Mutating a minibinder against phage baseplate assembly protein V

Target, phage baseplate assembly protein V from Pseudomonadota: MSAAPFFGKYRGTVVNNIDPLQIGRIQAMVPDVAGLIPSSWAMPCVPVAGINMGVFTVPPIGAGVWMEFERGDPDYPIWVGGYWGSAAETPLLAHAVPPGL

Starting binder: DDLDEEDPDIAVKLLFLEDGSVIVMILFKKTNRPAAVQIPDSNPDDIKVVKDYEKNTLDVYYIFDGQDYVAIIDLDKLENQ

A model of the two together, with the target as the first chain:
């Protein structure tokens, strides 16, 4: 077998965020890995997690996500953060004009 | 609604989620960039996907709550994300 591992971050787009295990997993399209074929369930990489403790967020359908793969193995994806594709996608309040202008 | 083999610019596939929602998955072939757009809970047999080559839009016809709708997806804007 000579398939190259997938190290580093890959751009993905969320296509399913209804994780039956309810642990924040998502499925994404990762074209550089598998074209239109949705990934397996990607584990969230959160800033902190413990029993009844941590950060729990689920990106919406169509959101950009950075994907990594455990030991480069495409069968074990992790979503590790989000990205915006343009300024139009960012929160409006990030660009708000201060009062009085 | 399989445009991926015939269209030189995009590949399109529908994904049906457990809550009944429908995901329009789009791959821009030249840039290998993905996009996904959600439409409301719709019967798969009622969904029709049509590309408007003049406007460069993907027009997704669906039925929701007994009424006909069209979701117009601007492919130029979507690709530039």
């Amino acid at each position: 077998m000579s398939a190259a591992p997938f190290f580093g971050k890959y751009r993905g787009t969320v296509v399913n965020n209804i994780d039956p295990l309810q642990i924040g997993r998502i499925q994404a399209m990762v074209p550089d890995v598998a074209g239109l074929i949705p990934s397996s369930w990607a584990m969230p990489c959160v800033p902190v997690a413990g029993i009844n403790m941590g950060v729990f967020t689920v990106p919406p359908i169509g959101a950009g996500v950075w994907m990594e793969f455990e030991r480069g193995d495409p069968d074990y994806p992790i979503w590790v953060g989000g990205y915006w594709g343009s300024a139009a996608e960012t929160p409006l309040l990030a660009h708000a004009v201060p009062p009085g202008l | 609604d399989d445009l991926d083999e015939e269209d030189p610019d995009i590949a399109v596939k529908l994904l049906f989620l457990e809550d009944g929602s429908v995901i329009v998955m789009i791959l821009f072939k030249k840039t290998n960039r993905p996009a996904a757009v959600q439409i409301p809970d719709s019967n798969p047999d009622d969904i029709k996907v049509v590309k408007d080559y003049e406007k460069n839009t993907l027009d997704v016809y669906y039925i929701f709550d007994g009424q006909d709708y069209v979701a117009i997806i601007d492919l130029d804007k979507l690709e530039n994300q």

All structures and changes in binding described here are computed, not measured.

1. What does glutamine in place of Glu18, in a binder loop, do to the starting design? Result: Predicted affinity is essentially unchanged. Glutamate only grazes target Ile18, whereas glutamine rests against it and hydrogen-bonds to its backbone. The closer contact brings no clear benefit, and the starting design remains the current lead.

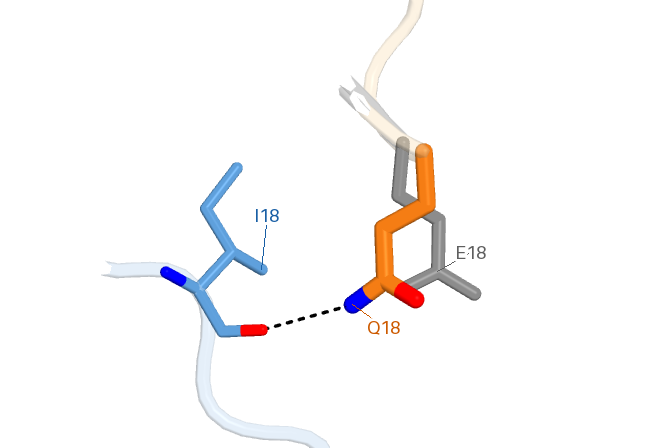
Glutamine in place of binder Glu18 beside target Ile18, with the old side chain gray, the new one orange and the target blue. Here and below, any dashes link polar atoms that lie close in one sampled model; the text goes by what most predictions agree on, which may be fewer bonds.

2. How does the binder fare with glutamine in place of Lys13 and glutamate in place of Gln81? Result: The prediction is level, so neither is kept. Strand residue 13 sits more closely against target Leu36, while the binder's last residue loses its hydrogen bond to target Ser86. The effects may be small or may cancel.

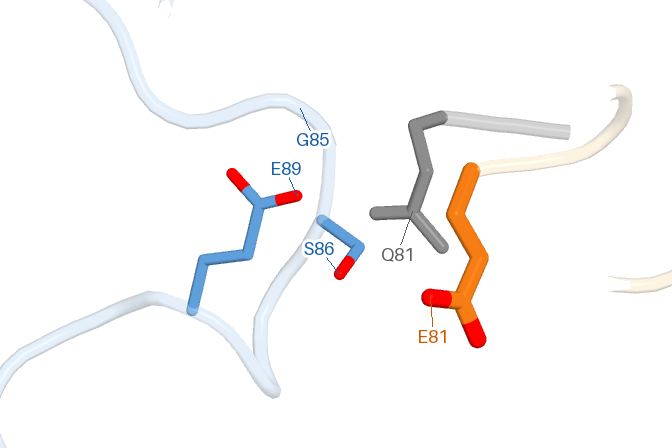
Glutamate in place of Gln81, with target Gly85, Ser86 and Glu89.

3. What follows from arginine in place of Ile23 and proline in place of Ala36, on adjacent binder strands? Result: The mutant comes out far behind, with no reliable binding arrangement predicted. Ile23 had lain against target Val15 and Ile61, and Ala36 had lightly touched these and their neighbors. A charge in this nonpolar patch or a strand-disrupting proline could be responsible.

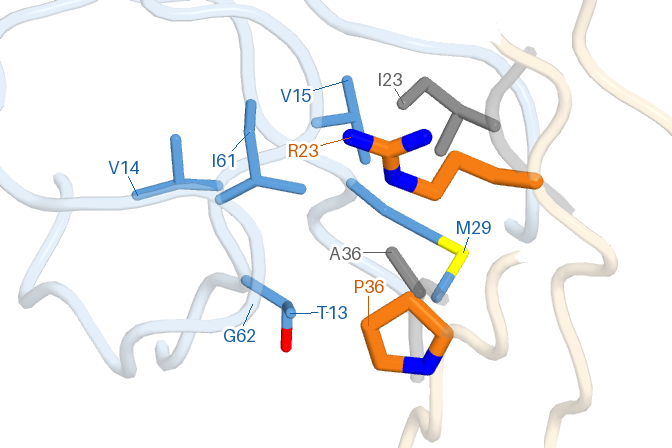
Arginine in place of Ile23 and proline in place of Ala36, near target Val15, Met29 and Ile61.

4. What about phenylalanine in place of Met25, on the same strand as Ile23? Result: This is expected to reduce affinity greatly. Methionine nestles against target Val15, Met29 and Pro38, but the mutant cannot be placed with confidence. Both side chains are hydrophobic, so the rigid ring probably fits poorly where a flexible chain can adapt.

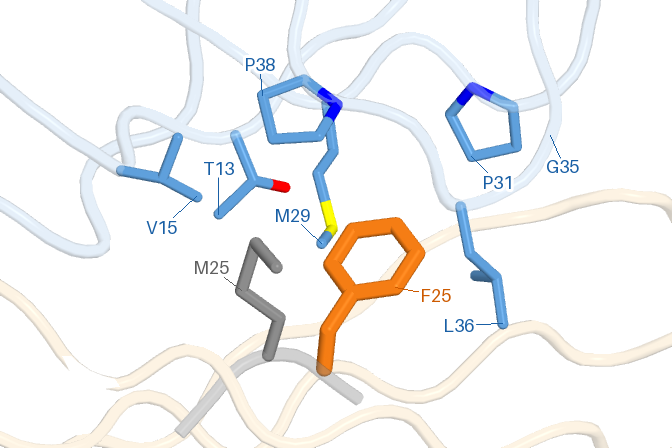
Phenylalanine in place of Met25, among target residues including Val15, Met29 and Pro38.

5. How do arginine in place of Val12 and threonine in place of Leu17, both on the binder's second strand, perform? Result: Predicted binding holds steady, and the current lead stays. Residue 12 skims target Leu36 either way. The shorter threonine keeps leucine's contact with target Asn16 but loses Ile18, which suggests that contact is dispensable.

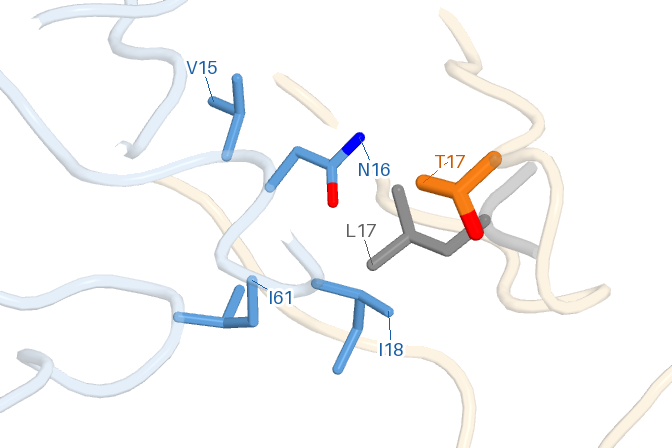
Threonine in place of Leu17, near target Asn16 and Ile18.

6. What happens with valine in place of Ile23 and glycine in place of Ala35, on the binder's fourth strand? Result: The pair is expected to enhance affinity and becomes the current lead. Valine still meets target Val15 and Ile61, and glycine, like alanine, brushes Thr13 and Met29. Binder Lys13 gains contact with target Leu36, and binder Pro34 with target Gly12. Smaller residues may let the surfaces settle closer, though neither mutation is tested alone.

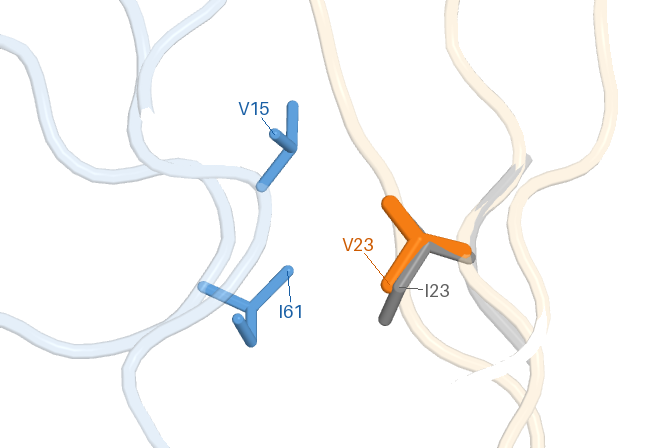
Valine in place of Ile23, with target Val15 and Ile61.

7. How does the current lead respond to glutamate in place of Phe16 and alanine in place of Pro34, both in strands? Result: The mutant comes out ahead in the prediction, and both mutations carry forward. Residue 16 makes no lasting target contact in either form. Alanine keeps proline's contacts with target Met29 and Pro31, and trades those with Gly12 and Thr13 for a backbone hydrogen bond to Thr13. It may suit the strand better, but the credit cannot be divided.

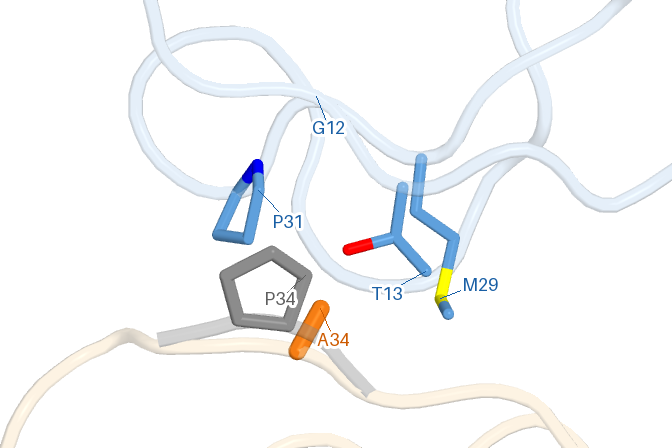
Alanine in place of Pro34, with target Gly12, Thr13, Met29 and Pro31.

8. What does isoleucine in place of Leu15, on the second strand, do? Result: It makes little difference to predicted affinity and is not kept. Both isomers offer a hydrophobic surface to target Val15. Binder Leu17 also gains contact with target Ile61, without evident benefit.

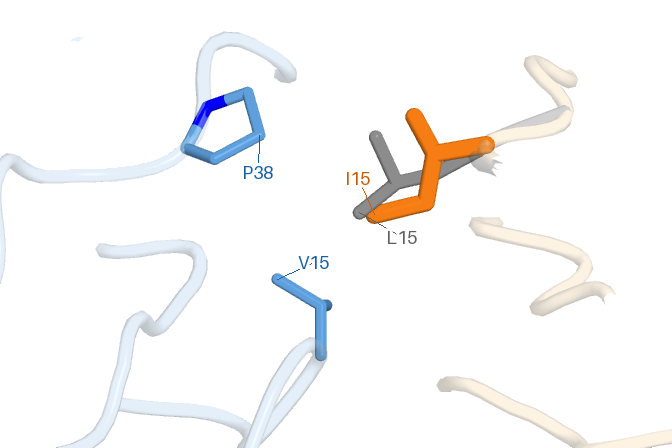
Isoleucine in place of Leu15, with target Val15 and Pro38.

9. What comes of tyrosine in place of Val23 and leucine in place of Ala36? Result: Predicted affinity falls steeply, and no dependable complex emerges. Both original residues face target Val15 and Ile61, so enlarging them together probably crowds that patch.

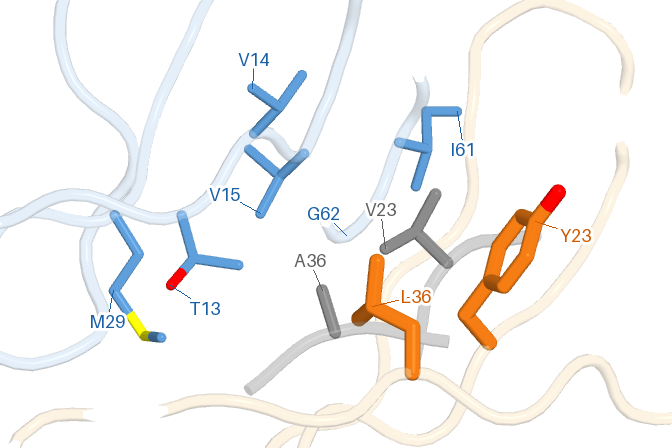
Tyrosine in place of Val23 and leucine in place of Ala36, near target Val15, Met29 and Ile61.

10. And glycine in place of loop residue Asp19, with alanine in place of Val23? Result: This mutant comes out behind in the prediction. Alanine scarcely reaches target Val15 and Ile61, while binder residues 19 and 17 both lose target Ile18. A thinner hydrophobic contact or a looser loop could explain the decline.

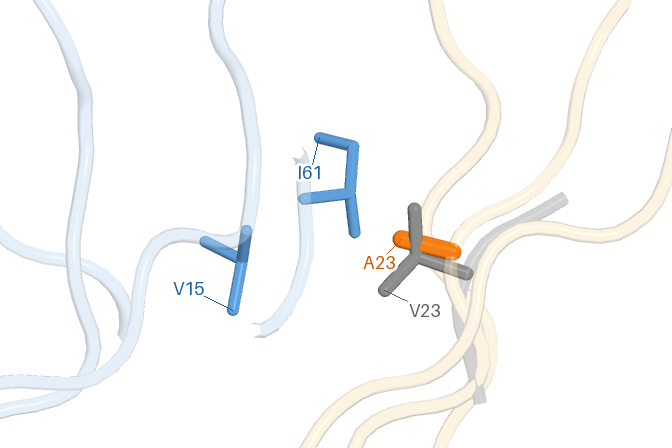
Alanine in place of Val23, with target Val15 and Ile61.

11. How do isoleucine in place of Val23 and arginine in place of Ala36 compare with the current lead? Result: They are expected to reduce affinity sharply, and the binder's position becomes uncertain. The starting design accommodated Ile23, so suspicion falls on arginine, which is long and charged where alanine just fitted beside target Val15, Met29 and Ile61.

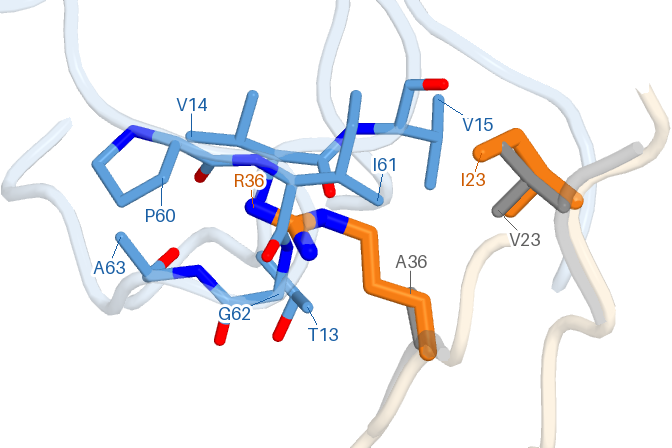
Isoleucine in place of Val23 and arginine in place of Ala36, overlaid on the earlier design's pose near target Val15, Ile61 and Gly62.

12. What is the effect of tyrosine in place of strand residue Arg33 and methionine in place of Gln81? Result: The prediction puts this mutant far behind. Residue 33 loses its light touch on target Pro31, and residue 81 leaves target Glu89, where glutamine had come to rest. The binder shifts, bringing its Val37 against target Leu92 and its Tyr69 against target Ala96. These new contacts apparently do not compensate, and which mutation drives the shift is unclear.

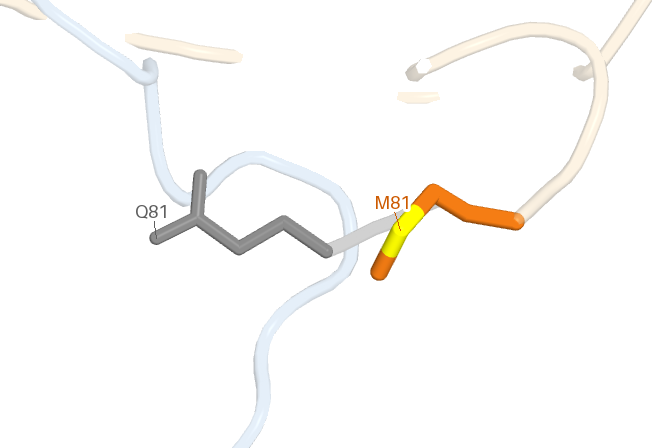
Methionine in place of Gln81, with the old binder overlaid on the new pose and no target residue near enough to draw.

13. What about glutamine in place of Lys13, with lysine in place of Gln38 on the fourth strand? Result: Expected affinity stays about the same, as does the current lead. Residue 13 still lies against target Leu36, and residue 38 against target Ile61. These contacts probably use the side chains' carbon stems more than their polar tips.

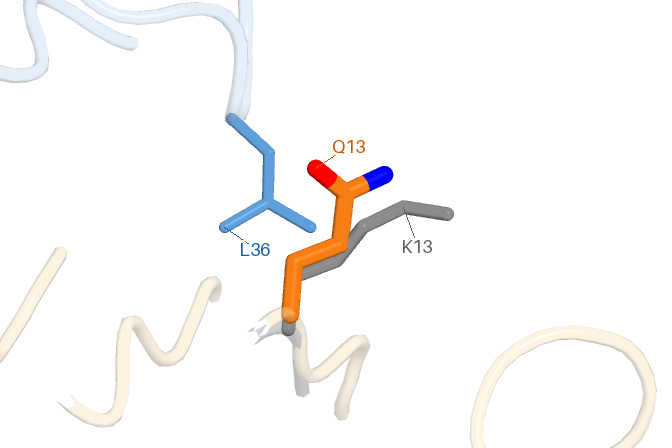
Glutamine in place of Lys13, beside target Leu36.

14. What happens with lysine in place of Asp19 and leucine in place of Ala36? Result: A large drop in affinity is predicted. Leucine presses against target Thr13, Val15 and Met29, but binder Val23 loses target Val15 and Ile61, and binder residues 17 and 19 lose target Ile18. Leucine may prop the surfaces apart, although the loop mutation could also contribute.

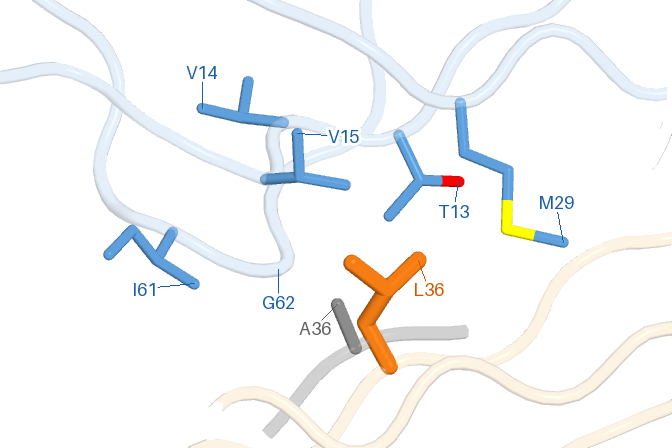
Leucine in place of Ala36, with target residues including Thr13, Val15 and Met29.

15. How does isoleucine in place of Leu15 fare alongside lysine in place of Arg33? Result: The prediction is a near tie, and neither is adopted. Both swaps preserve the chemistry, with residue 15 still meeting target Val15 and residue 33 still grazing target Pro31.

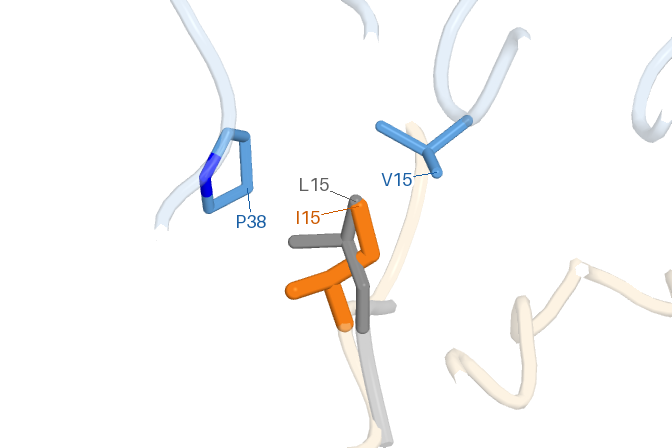
Isoleucine in place of Leu15, near target Val15 and Pro38.

16. What do proline in place of Ala34 and alanine in place of Gly35, the starting residues, do now? Result: They are expected to reduce affinity. Binder Asn32 loses contact with target Pro31, perhaps because the strand sits differently. The backbone hydrogen bond to target Thr13 persists with proline, so that bond alone cannot explain the preference for Ala34 and Gly35 together.

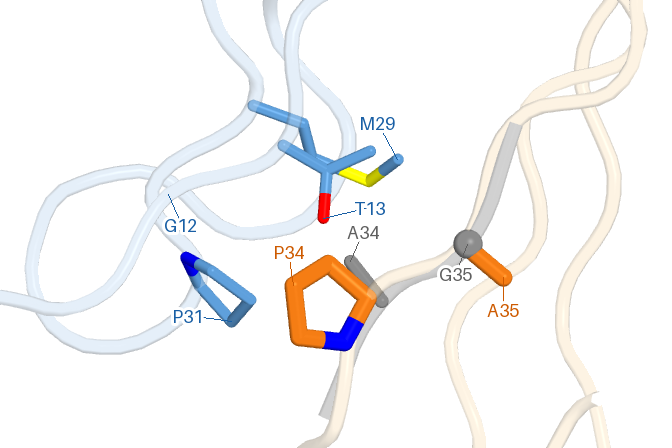
Proline in place of Ala34 and alanine in place of Gly35, with target Gly12, Thr13, Met29 and Pro31.

17. What does tyrosine in place of Glu5, on the binder's first strand, do? Result: The mutant comes out ahead in the prediction and becomes the current lead. Neither residue touches the target consistently, so the contacts do not explain the gain.

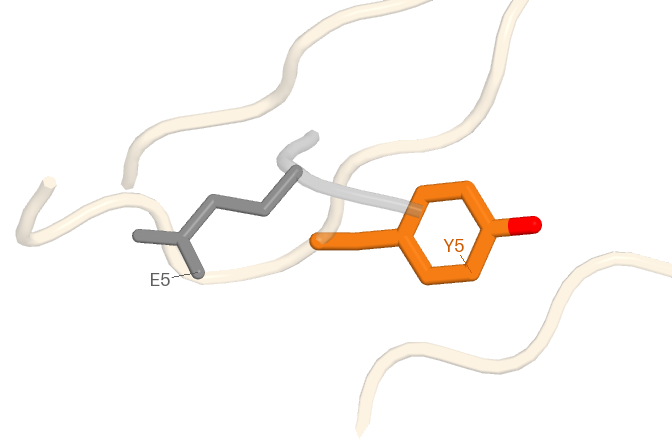
Tyrosine in place of Glu5, with the old binder overlaid on the new pose and no target residue near enough to draw.

18. What about methionine in place of Val23? Result: Expected affinity drops greatly, and the model finds no convincing placement. Since isoleucine was accommodated here, the patch at target Val15 and Ile61 seems to favor a compact, branched side chain over a long one.

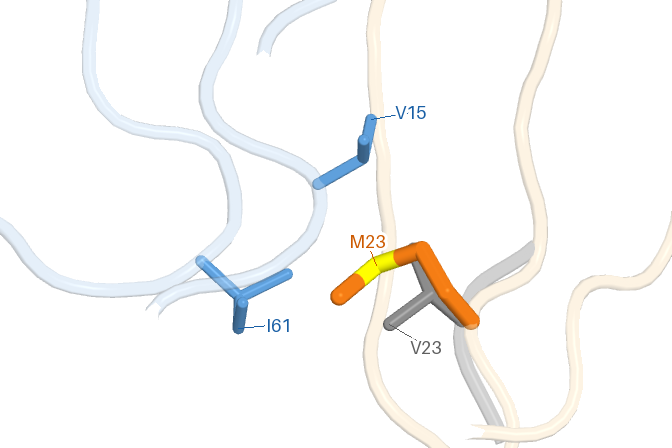
Methionine in place of Val23, overlaid on the earlier design's pose beside target Val15 and Ile61.

19. How do alanine in place of Asp19 and valine in place of Met25 perform? Result: They come out far behind in the prediction. Valine retains target Met29 but misses Val15 and Pro38, and binder residues 17 and 19 lose target Ile18. Binder Lys13, Leu15 and Arg33 gain contacts with target Leu36's backbone, Pro38 and Arg11, respectively, without making up the loss. Valine may be too short, though the Asp19 mutation could share the blame.

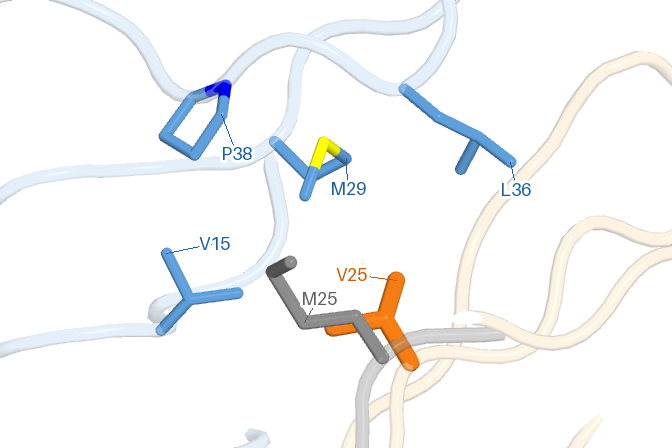
Valine in place of Met25, with target Val15, Met29, Leu36 and Pro38.

The best design is mutant 17, which carries Tyr5, Glu16, Val23, Ala34 and Gly35. It comes out far ahead of the starting design in the prediction, with a confidently modelled interface.

Final binder: DDLDYEDPDIAVKLLELEDGSVVVMILFKKTNRAGAVQIPDSNPDDIKVVKDYEKNTLDVYYIFDGQDYVAIIDLDKLENQ

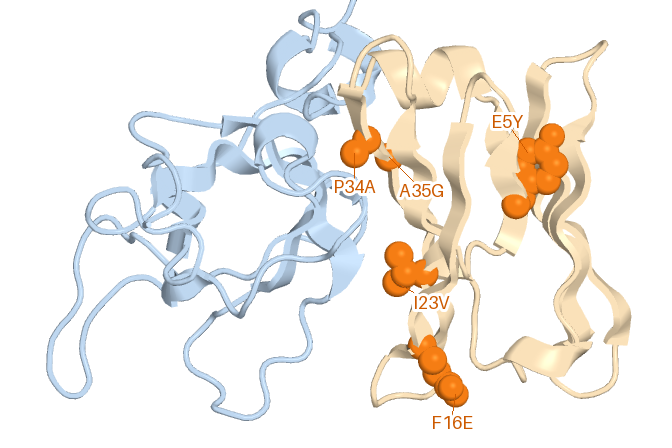
The final complex, with the target pale blue, the binder pale orange and side chains that differ from the start as orange spheres.

The predictions favor a binder whose strands fit closely over the target's hydrophobic Val15, Met29, Pro31, Leu36, Pro38 and Ile61. They favor compact, branched valine at binder position 23, flexible methionine at 25, leucine or isoleucine at 15, and small residues at 34 to 36. Leu27, never varied, covers target Pro31, Gly35 and Leu36, while binder Asn32 hydrogen-bonds to target Asp32 and the Ala34 backbone to target Thr13. Binder positions 13 and 38 accept lysine or glutamine, and Tyr5 is favored without a direct contact.

The predictions argue against long side chains at 23, phenylalanine at 25, and proline or bulk at 36. Asp19, beside target Ile18, is also worth keeping, although the evidence for it and for Ala36 comes only from paired mutations. A new contact is unlikely to help if it displaces the central hydrophobic ones.